Q: What chemical problem does this site pose for a binder?

A: The target is an NADP-dependent malic enzyme-like protein from Gallionella, and the sequence may be only one of its domains. The site is mostly helical. Greasy and aromatic side chains are interspersed with polar ones and several arginines, so a binder has to cover the oily surface without stranding the polar groups. The binder here is a minibinder whose N-terminal loop and two helices face the target.

Q: These are the starting sequences.
Target: MPHNHTAILYDHIRFLNSAMQTFQYQPTEQHRAALTATMKNYREAVSRGLAISRAIPPPLEPADNLSDYYRRELNEAMIQFKALPEDGWEALDRLTTGYIKAVQQGKIRP
Starting binder: SGGLVGDLSPEERREYKRVLREVKKFLKEMRKHAKELFKEEFKELKKEGTKKAKKELREMKKMKKMIMKEFRNMLKMTDKALQ

Backbone model:
Amino acid sequence: MPHNHTAILYDHIRFLNSAMQTFQYQPTEQHRAALTATMKNYREAVSRGLAISRAIPPPLEPADNLSDYYRRELNEAMIQFKALPEDGWEALDRLTTGYIKAVQQGKIRP
Amino acid sequence: SGGLVGDLSPEERREYKRVLREVKKFLKEMRKHAKELFKEEFKELKKEGTKKAKKELREMKKMKKMIMKEFRNMLKMTDKALQ
């Protein structure tokens, strides 16, 4: 069981920072939507008390493109889903749907 | 270069800054909530008082410093983008 909600919170903050840097550099509709999703995920994690598995965070780097953003966010959502499936399902579903739509629209190469 | 912040029309730039102001409000609110979570965790660890709890407290203080630094950096970056 996770005993340190702050480590999980730090992971969410890293994703938020990356999404913010991407949006500020290239404020496309896709990057705005990704930023909104990370903000929602952070708020949800704080509200739920962060019962998600702990990960040692790597140094934070800005997302260079939409594909890198989804890869990072899907990895984090998968960790949350594995730790607490009932609480993590919504985030995983939203990110997977967004990725599929981006691929279908030709914005990401699989 | 398509979609870059330097290429925004005046209308697009106004909307860009509106989003940044919402992000800034969000960051301040979430920083406050994070501080509250740390306060509760510190209280519980200090109440426990064991050697294990003291080690966890030191690790959590380091994590708090990192998290507050990230909020500070994000707020600075947002303020710079709003100028």
């Amino acid at each position: 069981m996770p005993h340190n909600h702050t480590a999980i919170l730090y992971d969410h903050i890293r994703f938020l920072n990356s999404a913010m840097q991407t949006f500020q550099y290239q404020p496309t509709e896709q990057h705005r939507a990704a930023l909104t999703a990370t903000m929602k995920n952070y708020r949800e994690a704080v509200s739920r008390g962060l019962a998600i598995s702990r990960a040692i965070p790597p140094p934070l780097e800005p997302a260079d493109n939409l594909s890198d953003y989804y890869r990072r966010e899907l990895n984090e959502a998968m960790i949350q889903f594995k730790a607490l499936p009932e609480d993590g399902w919504e985030a995983l579903d939203r990110l997977t749907t967004g990725y599929i739509k981006a691929v279908q629209q030709g914005k990401i190469r699989p | 270069s398509g979609g870059l912040v330097g290429d925004l029309s005046p209308e697009e730039r106004r909307e860009y800054k509106r989003v940044l102001r919402e992000v800034k409000k969000f960051l301040k609110e979430m920083r406050k909530h994070a501080k509250e979570l740390f306060k509760e965790e510190f209280k519980e660890l200090k109440k426990e008082g064991t050697k294990k709890a003291k080690k966890e407290l030191r690790e959590m203080k380091k994590m708090k410093k990192m998290i507050m630094k990230e909020f500070r950096n994000m707020l600075k970056m947002t303020d710079k983008a709003l100028q």
How firm are the results?

A: Structures and binding effects alike come from computation; none of them was measured.

Q: The first candidate carries F38Y. The binder's Phe38, in helix 1, rests on the target's Thr6. What does the mutation do?

A: The modelled interface improves, and this candidate becomes the current lead. Tyr38 still rests on the target's Thr6. Its hydroxyl may suit a polar neighbor better than a bare ring does, but no new hydrogen bond appears, so the contacts explain little of the gain.

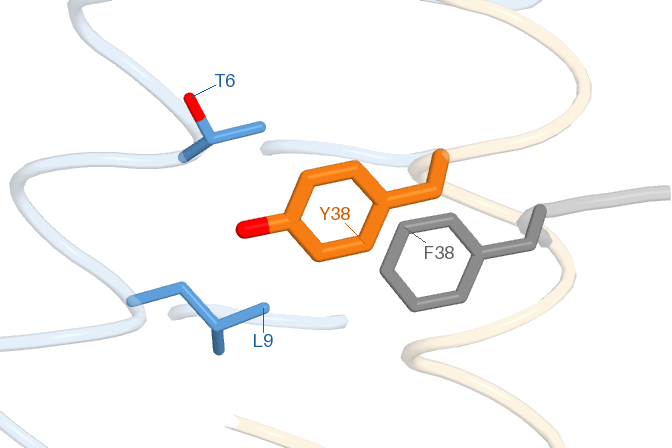
F38Y in close-up, with the old side chain gray, the new one orange, and the target's Thr6 and Leu9 blue. In every panel, a dashed line is a polar contact in that particular model; only those that persist from model to model count as bonds in the text.

Q: Next is L4G, in the N-terminal loop. The binder's Leu4 lies against the target's Tyr25 and Gln26. How does glycine fare?

A: It scores far below the current lead, which stays in place. Gly4 only grazes the target's Tyr25 and Pro27. Nearby, the binder's Val5 loses its backbone pairing and its packing with Tyr25, and Thr78 loses a hydrogen bond to the target's Gln24. The likely reason is that glycine has no side chain with which to cover Tyr25.

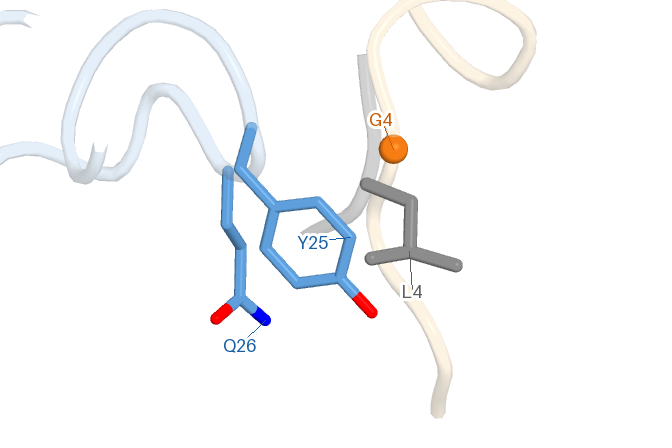
L4G in close-up, beside the target's Tyr25 and Gln26.

Q: What about Y16F/E41Y, both in helix 1? The binder's Tyr16 covers the target's Phe23, Gln24 and Pro27, and its side chain hydrogen-bonds to the backbone of Gln24. Glu41 hydrogen-bonds to the target's Ser53.

A: This pair is inferior by the score, so the lead is unchanged. Phe16 keeps the packing but loses the hydrogen bond, while Tyr41 trades its own for contact with the target's His5 and Ser53. The binder's Thr78 also lets go of Gln24. Lost polar contacts may explain the drop, though the two mutations cannot be separated.

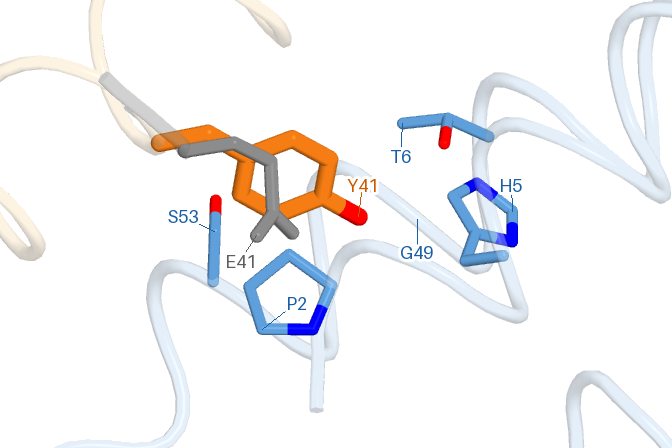
E41Y in close-up, near the target's Pro2, His5, Thr6, Gly49 and Ser53.

Q: Turn to helix 2 and I67L/M74H. The binder's Ile67 sits on the target's Tyr10 and Ile13, and Met74 on Leu16, Asn17 and Met20.

A: There is a large predicted loss, and the lead stays. The model no longer places the complex with confidence, so no new contacts can be read. Histidine is more polar than methionine and may be a poor match for Leu16 and Met20, but the leucine could share the blame.

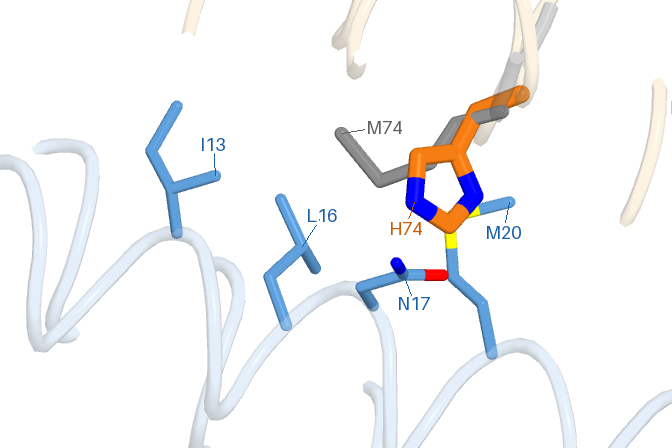
M74H laid onto the earlier design's pose, with the target's Ile13, Leu16, Asn17 and Met20.

Q: And V23A/F26M, in helix 1? The binder's Val23 touches the target's Met20 and Met39, while Phe26 reaches Leu16, Met39, Tyr42 and Arg43.

A: This candidate is far inferior by the score and is not carried forward. Again the modelled pose is too uncertain to show what the new residues touch. One mutation trims a greasy side chain and the other removes an aromatic ring, so weaker packing is a reasonable guess. The share of each is unknown.

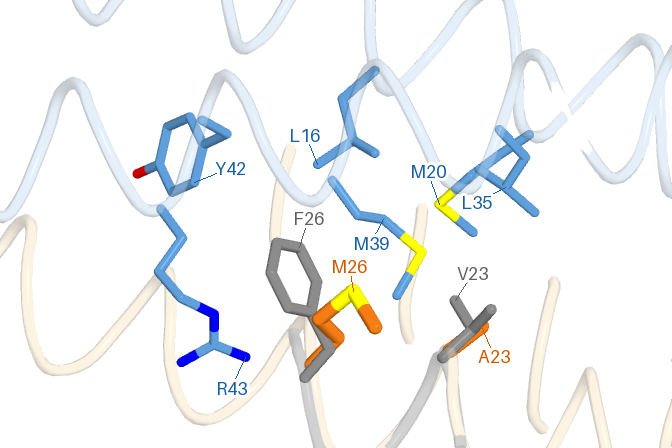
F26M and V23A laid onto the earlier design's pose, with the target's Leu16, Met20, Leu35, Met39, Tyr42 and Arg43.

Q: Now H33E/Y38H, on the lead that carries Tyr38. The binder's His33 lies against the target's Val46 and Leu50, and Tyr38 against Thr6.

A: The pair scores above the lead and replaces it. Glu33 keeps both of its neighbors, while His38 only skims Thr6. The clearest change is at the binder's unmutated Glu41, which gives up Ser53 and hydrogen-bonds to Thr6 and to the backbone of His5 and Thr6. Those new polar contacts may account for the gain, but neither mutation can claim it alone.

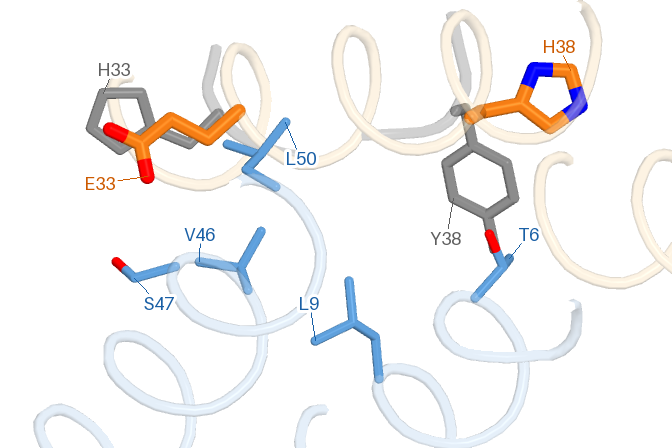
H33E and Y38H in close-up, near the target's Thr6, Leu9, Val46, Ser47 and Leu50.

Q: What happens with E40P? The binder's Glu40, in helix 1, sits against the target's Ser53.

A: It is predicted to weaken binding severely, and the lead holds. No trustworthy placement of the complex remains. Proline tends to disrupt a helix when placed within one, which is probably the trouble here, more than the lost contact with Ser53.

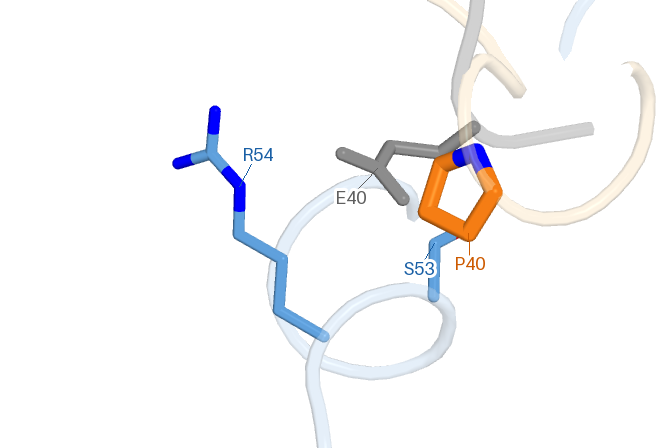
E40P laid onto the earlier design's pose, with the target's Ser53 and Arg54.

Q: Back to helix 2, with I67H/M77W. The binder's Ile67 touches the target's Thr6, Leu9 and Tyr10, and Met77 touches Met20, Gln21 and Gln24.

A: A predicted gain, and this candidate becomes the current lead. His67 lies against the target's Leu9, Tyr10, Ile13 and Tyr42, and hydrogen-bonds to Tyr42. Trp77 keeps only Gln21. Elsewhere, the binder's Glu36 picks up Leu50 while Leu37 drops Leu9. Histidine may suit this spot because it can both pack and hydrogen-bond, though the tryptophan's part is not isolated.

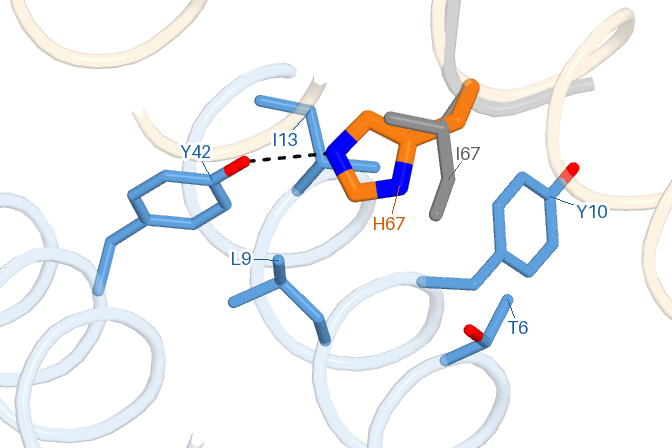
I67H in close-up, among the target's Thr6, Leu9, Tyr10, Ile13 and Tyr42.

Q: Then E15Q/E44S, in helix 1. The binder's Glu15 forms a salt bridge with the target's Arg32, and Glu44 has no steady contact.

A: The score is practically level, so the lead stays. Gln15 loses the salt bridge and holds nothing in its place, and Ser44 just grazes the target's Met1. The binder's Met60 gains His3, while Glu36 loses Leu50. Either the salt bridge counts for little in the prediction or the other changes offset it.

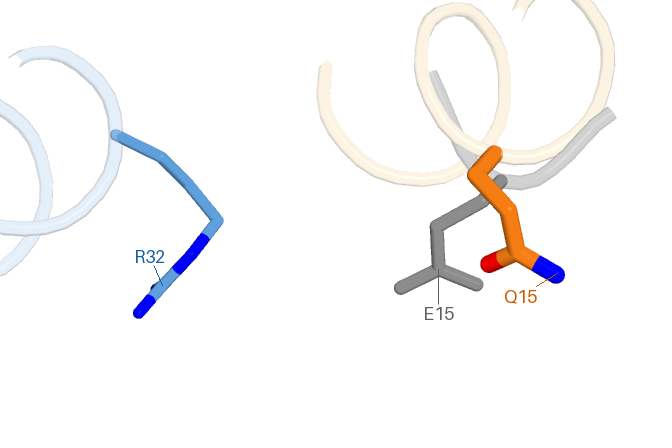
E15Q in close-up, beside the target's Arg32.

Q: How about A34P? The binder's Ala34, in helix 1, lightly brushes the target's Leu9, Tyr42 and Val46.

A: The modelled interface deteriorates sharply, and the lead is kept. Pro34 has no steady contact, and the binder's His67 loses Tyr10, even though Met30 gains Val46 and Leu37 gains Leu9. Strain on the helix from proline is the likely cause, since Ala34 had little contact to lose.

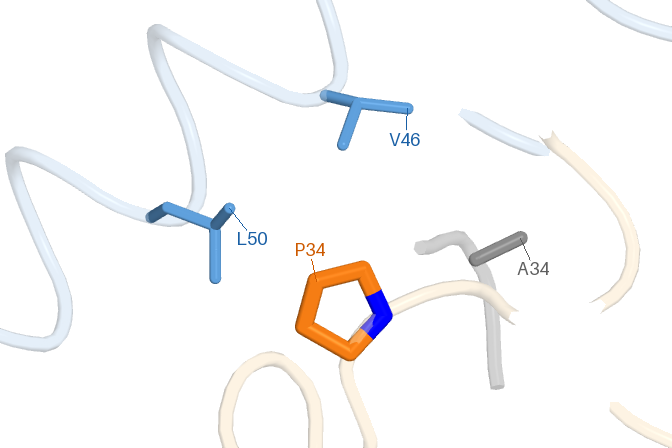
A34P in close-up, the old binder laid onto the new pose, with the target's Val46 and Leu50.

Q: Next comes F26L/E48D. The binder's Phe26 covers the target's Met39, Tyr42 and Arg43; Glu48 touches nothing steadily.

A: The result falls below the lead, which remains. Leu26 keeps Met39 but loses Tyr42 and Arg43, and Asp48 is as idle as Glu48 was. The binder's Leu27 and Met30 gain Met39, Glu33 forms a salt bridge with Arg43, and Glu40 loses Ser53. Leucine, smaller and without a ring, probably covers this surface less well.

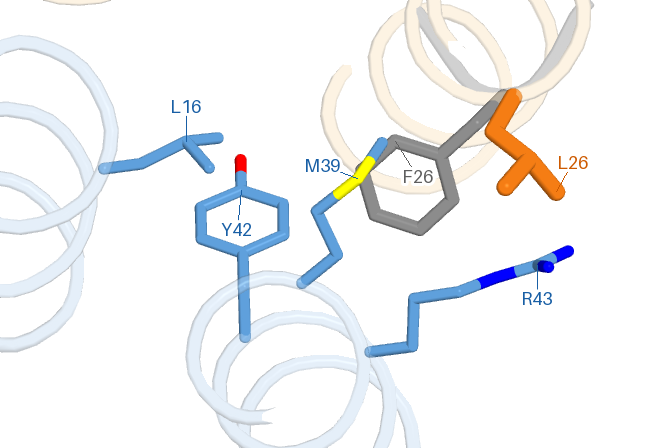
F26L, from the candidate that also carries E48D, near the target's Leu16, Met39, Tyr42 and Arg43.

Q: Consider M30E, one mutation in helix 1. The binder's Met30 lies on the target's Tyr42 and Arg43.

A: No real change in score, so it is not adopted. Glu30 stays on both residues and adds a salt bridge with Arg43. The binder's Leu37 gains Leu9, Glu41 and Met60 gain His3, and Glu36 loses Leu50. Attraction to the arginine may simply make up for the lost greasy surface of methionine.

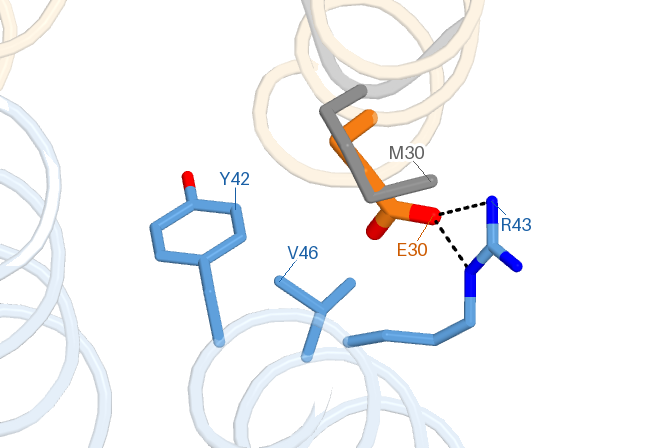
M30E in close-up, beside the target's Tyr42, Arg43 and Val46.

Q: What of E41Q/F71Y? The binder's Glu41 lies against the target's His5 and hydrogen-bonds to Thr6 and to the backbone of His5 and Thr6. Phe71, in helix 2, covers Ile13 and Tyr42.

A: This one roughly ties with the lead, which stays. Gln41 keeps a hydrogen bond to Thr6 but swaps His5 for Met1. Tyr71 holds the same two residues and adds a hydrogen bond to Tyr42, while the binder's Met30 gains Val46. Polar contacts lost at one position and gained at the other may cancel out.

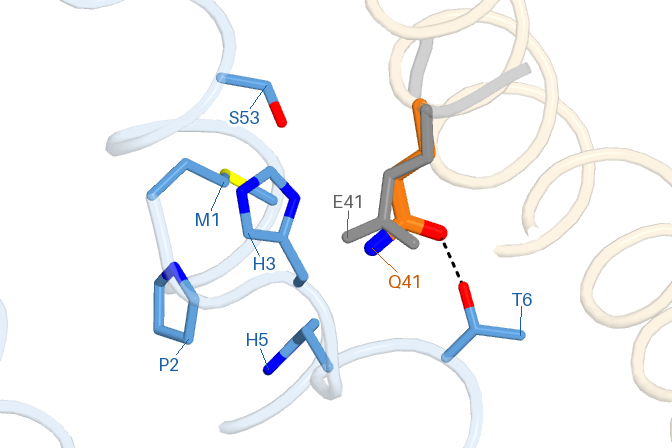
E41Q in close-up, with the target's Met1, Pro2, His3, His5, Thr6 and Ser53.

Q: Position 26 again, in F26Y/L45I. The binder's Phe26 still covers the target's Met39, Tyr42 and Arg43, and Leu45 has no steady contact.

A: It is inferior by the score, and the lead survives. Tyr26 touches only Met39, and Ile45 nothing steadily. The binder's Met30 gains Met39, Leu37 gains Val46 and Glu33 bridges to Arg43, while Glu40 loses Ser53. The added hydroxyl may fit poorly in this greasy contact, though L45I is not ruled out as a contributor.

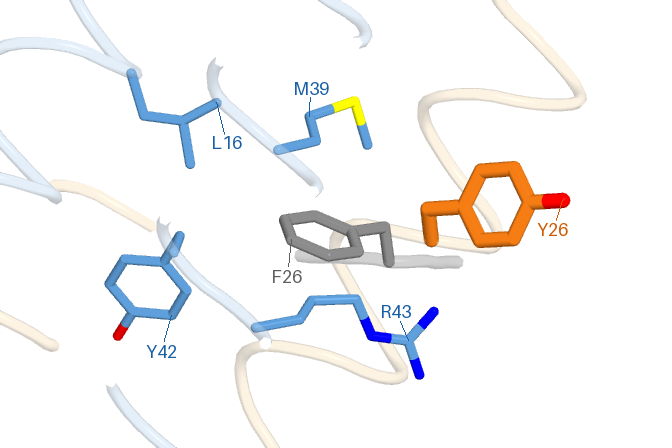
F26Y in close-up, near the target's Leu16, Met39, Tyr42 and Arg43.

Q: And L4F/E41P? The binder's Leu4 rests on the target's Tyr25 and Gln26, and Glu41 has its contacts with His5 and Thr6.

A: The score hardly moves, and the lead is retained. Phe4 holds the same two residues. Pro41 loses every steady contact, while the binder's Leu37 gains Leu9. A large greasy side chain seems to be enough at position 4, unless one mutation is masking the other.

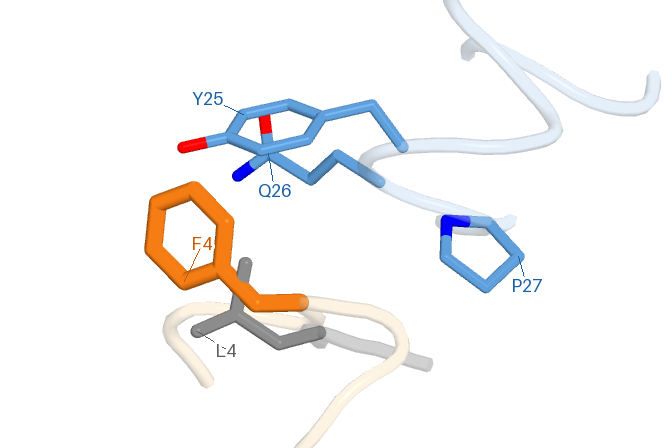
L4F in close-up, beside the target's Tyr25, Gln26 and Pro27.

Q: Now E33V/H67L. The binder's Glu33 skims the target's Val46, Ser47 and Leu50. His67 packs among Leu9, Tyr10, Ile13 and Tyr42, with its hydrogen bond to Tyr42.

A: Binding is predicted to weaken greatly, and the lead stands. Val33 sits more firmly on Val46 and Leu50, and the binder's Leu37 gains Leu9. Leu67, however, loses Tyr42 altogether, hydrogen bond included. That loss is the plainest suspect, since leucine cannot hydrogen-bond through its side chain, but the pair leaves some doubt.

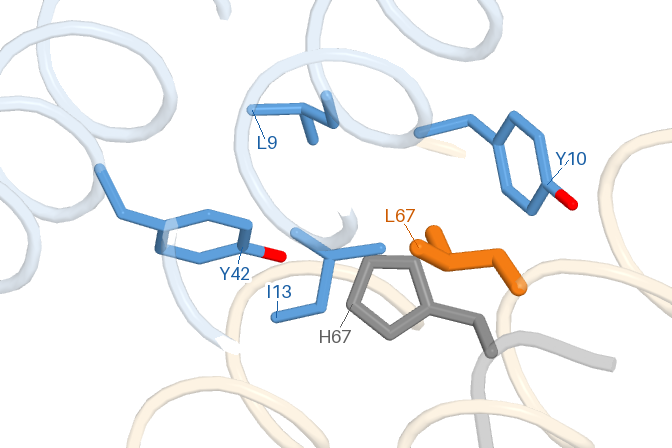
H67L in close-up, among the target's Leu9, Tyr10, Ile13 and Tyr42.

Q: What about A34V/E40P? The binder's Ala34 brushes the target's Leu9, Tyr42 and Val46, and Glu40 sits on Ser53.

A: It comes out about even with the lead, so nothing changes hands. Val34 settles on Val46, and Pro40 has no steady contact. The binder's Glu36 loses Leu50 and Glu41 loses its hydrogen bond to Thr6. The contacts do not explain why proline at position 40 is tolerated here after failing alone on an earlier lead.

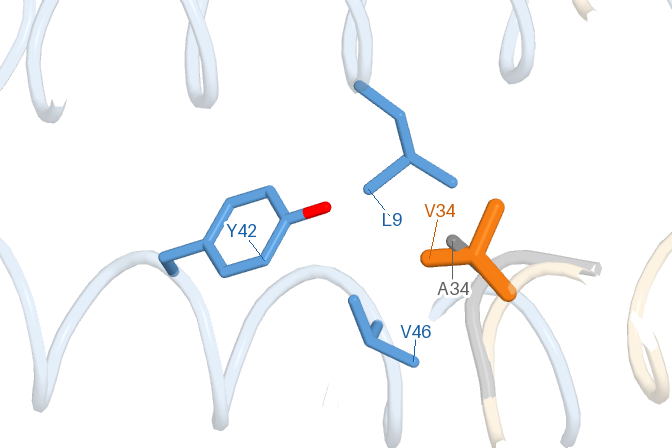
A34V in close-up, near the target's Leu9, Tyr42 and Val46.

Q: And F26L by itself, with the binder's Phe26 on the target's Met39, Tyr42 and Arg43?

A: A predicted loss, so the lead is unchanged. Leu26 again keeps Met39 alone, with the same shifts around it as when E48D came along. Leucine at position 26 is therefore enough to lower the score, probably because it is smaller and lacks the aromatic ring.

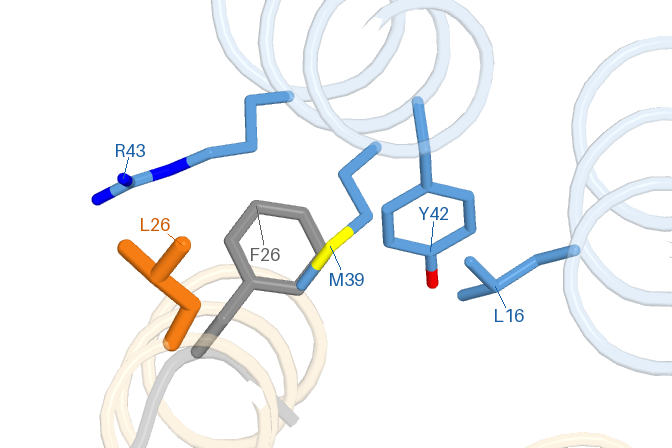
F26L as a single mutation, near the target's Leu16, Met39, Tyr42 and Arg43.

Q: Which design is the overall best?

A: The one that gained I67H/M77W. It differs from the starting binder by H33E, F38H, I67H and M77W, scores far above it, and has a confidently modelled interface.
Final binder: SGGLVGDLSPEERREYKRVLREVKKFLKEMRKEAKELHKEEFKELKKEGTKKAKKELREMKKMKKMHMKEFRNMLKWTDKALQ

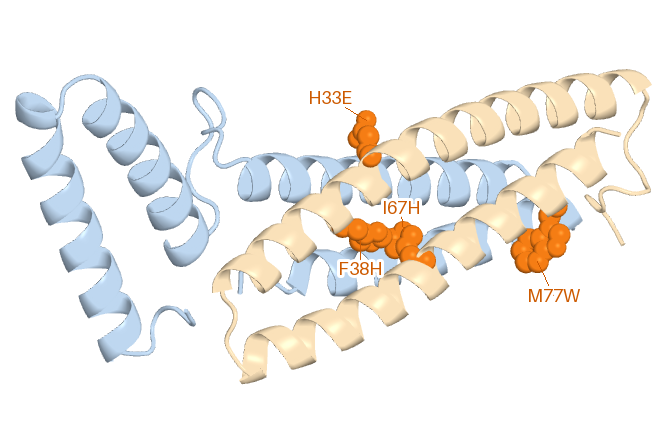
The whole final complex, target pale blue and binder pale orange, with the side chains that differ from the start as orange spheres.

Q: So what does this target want from a binder?

A: The predictions favor a greasy core with polar contacts placed among it. Position 26 wants phenylalanine over the target's Met39, Tyr42 and Arg43: leucine alone scores lower, and the candidates with tyrosine or methionine there also lose. Position 4 wants a bulky greasy side chain on Tyr25; leucine serves, phenylalanine appears to, and glycine fails badly. At position 67, histidine that packs and hydrogen-bonds to Tyr42 looks best, although each test there came with a second mutation. Keeping Val23, Met74 and Tyr16 also seems prudent, with the same caveat.

The rim is more forgiving. Position 30 accepts methionine or glutamate near Arg43, and position 38 does well with a polar ring near Thr6, whether tyrosine or, alongside H33E, histidine. Positions 15 and 41 tolerate some changes in paired tests, so their polar contacts look helpful at most.

What to avoid is proline at position 34 in helix 1. At position 40 it is risky, with one severe loss and one near tie. An added contact is no guarantee either: several candidates gain salt bridges or packing without scoring higher.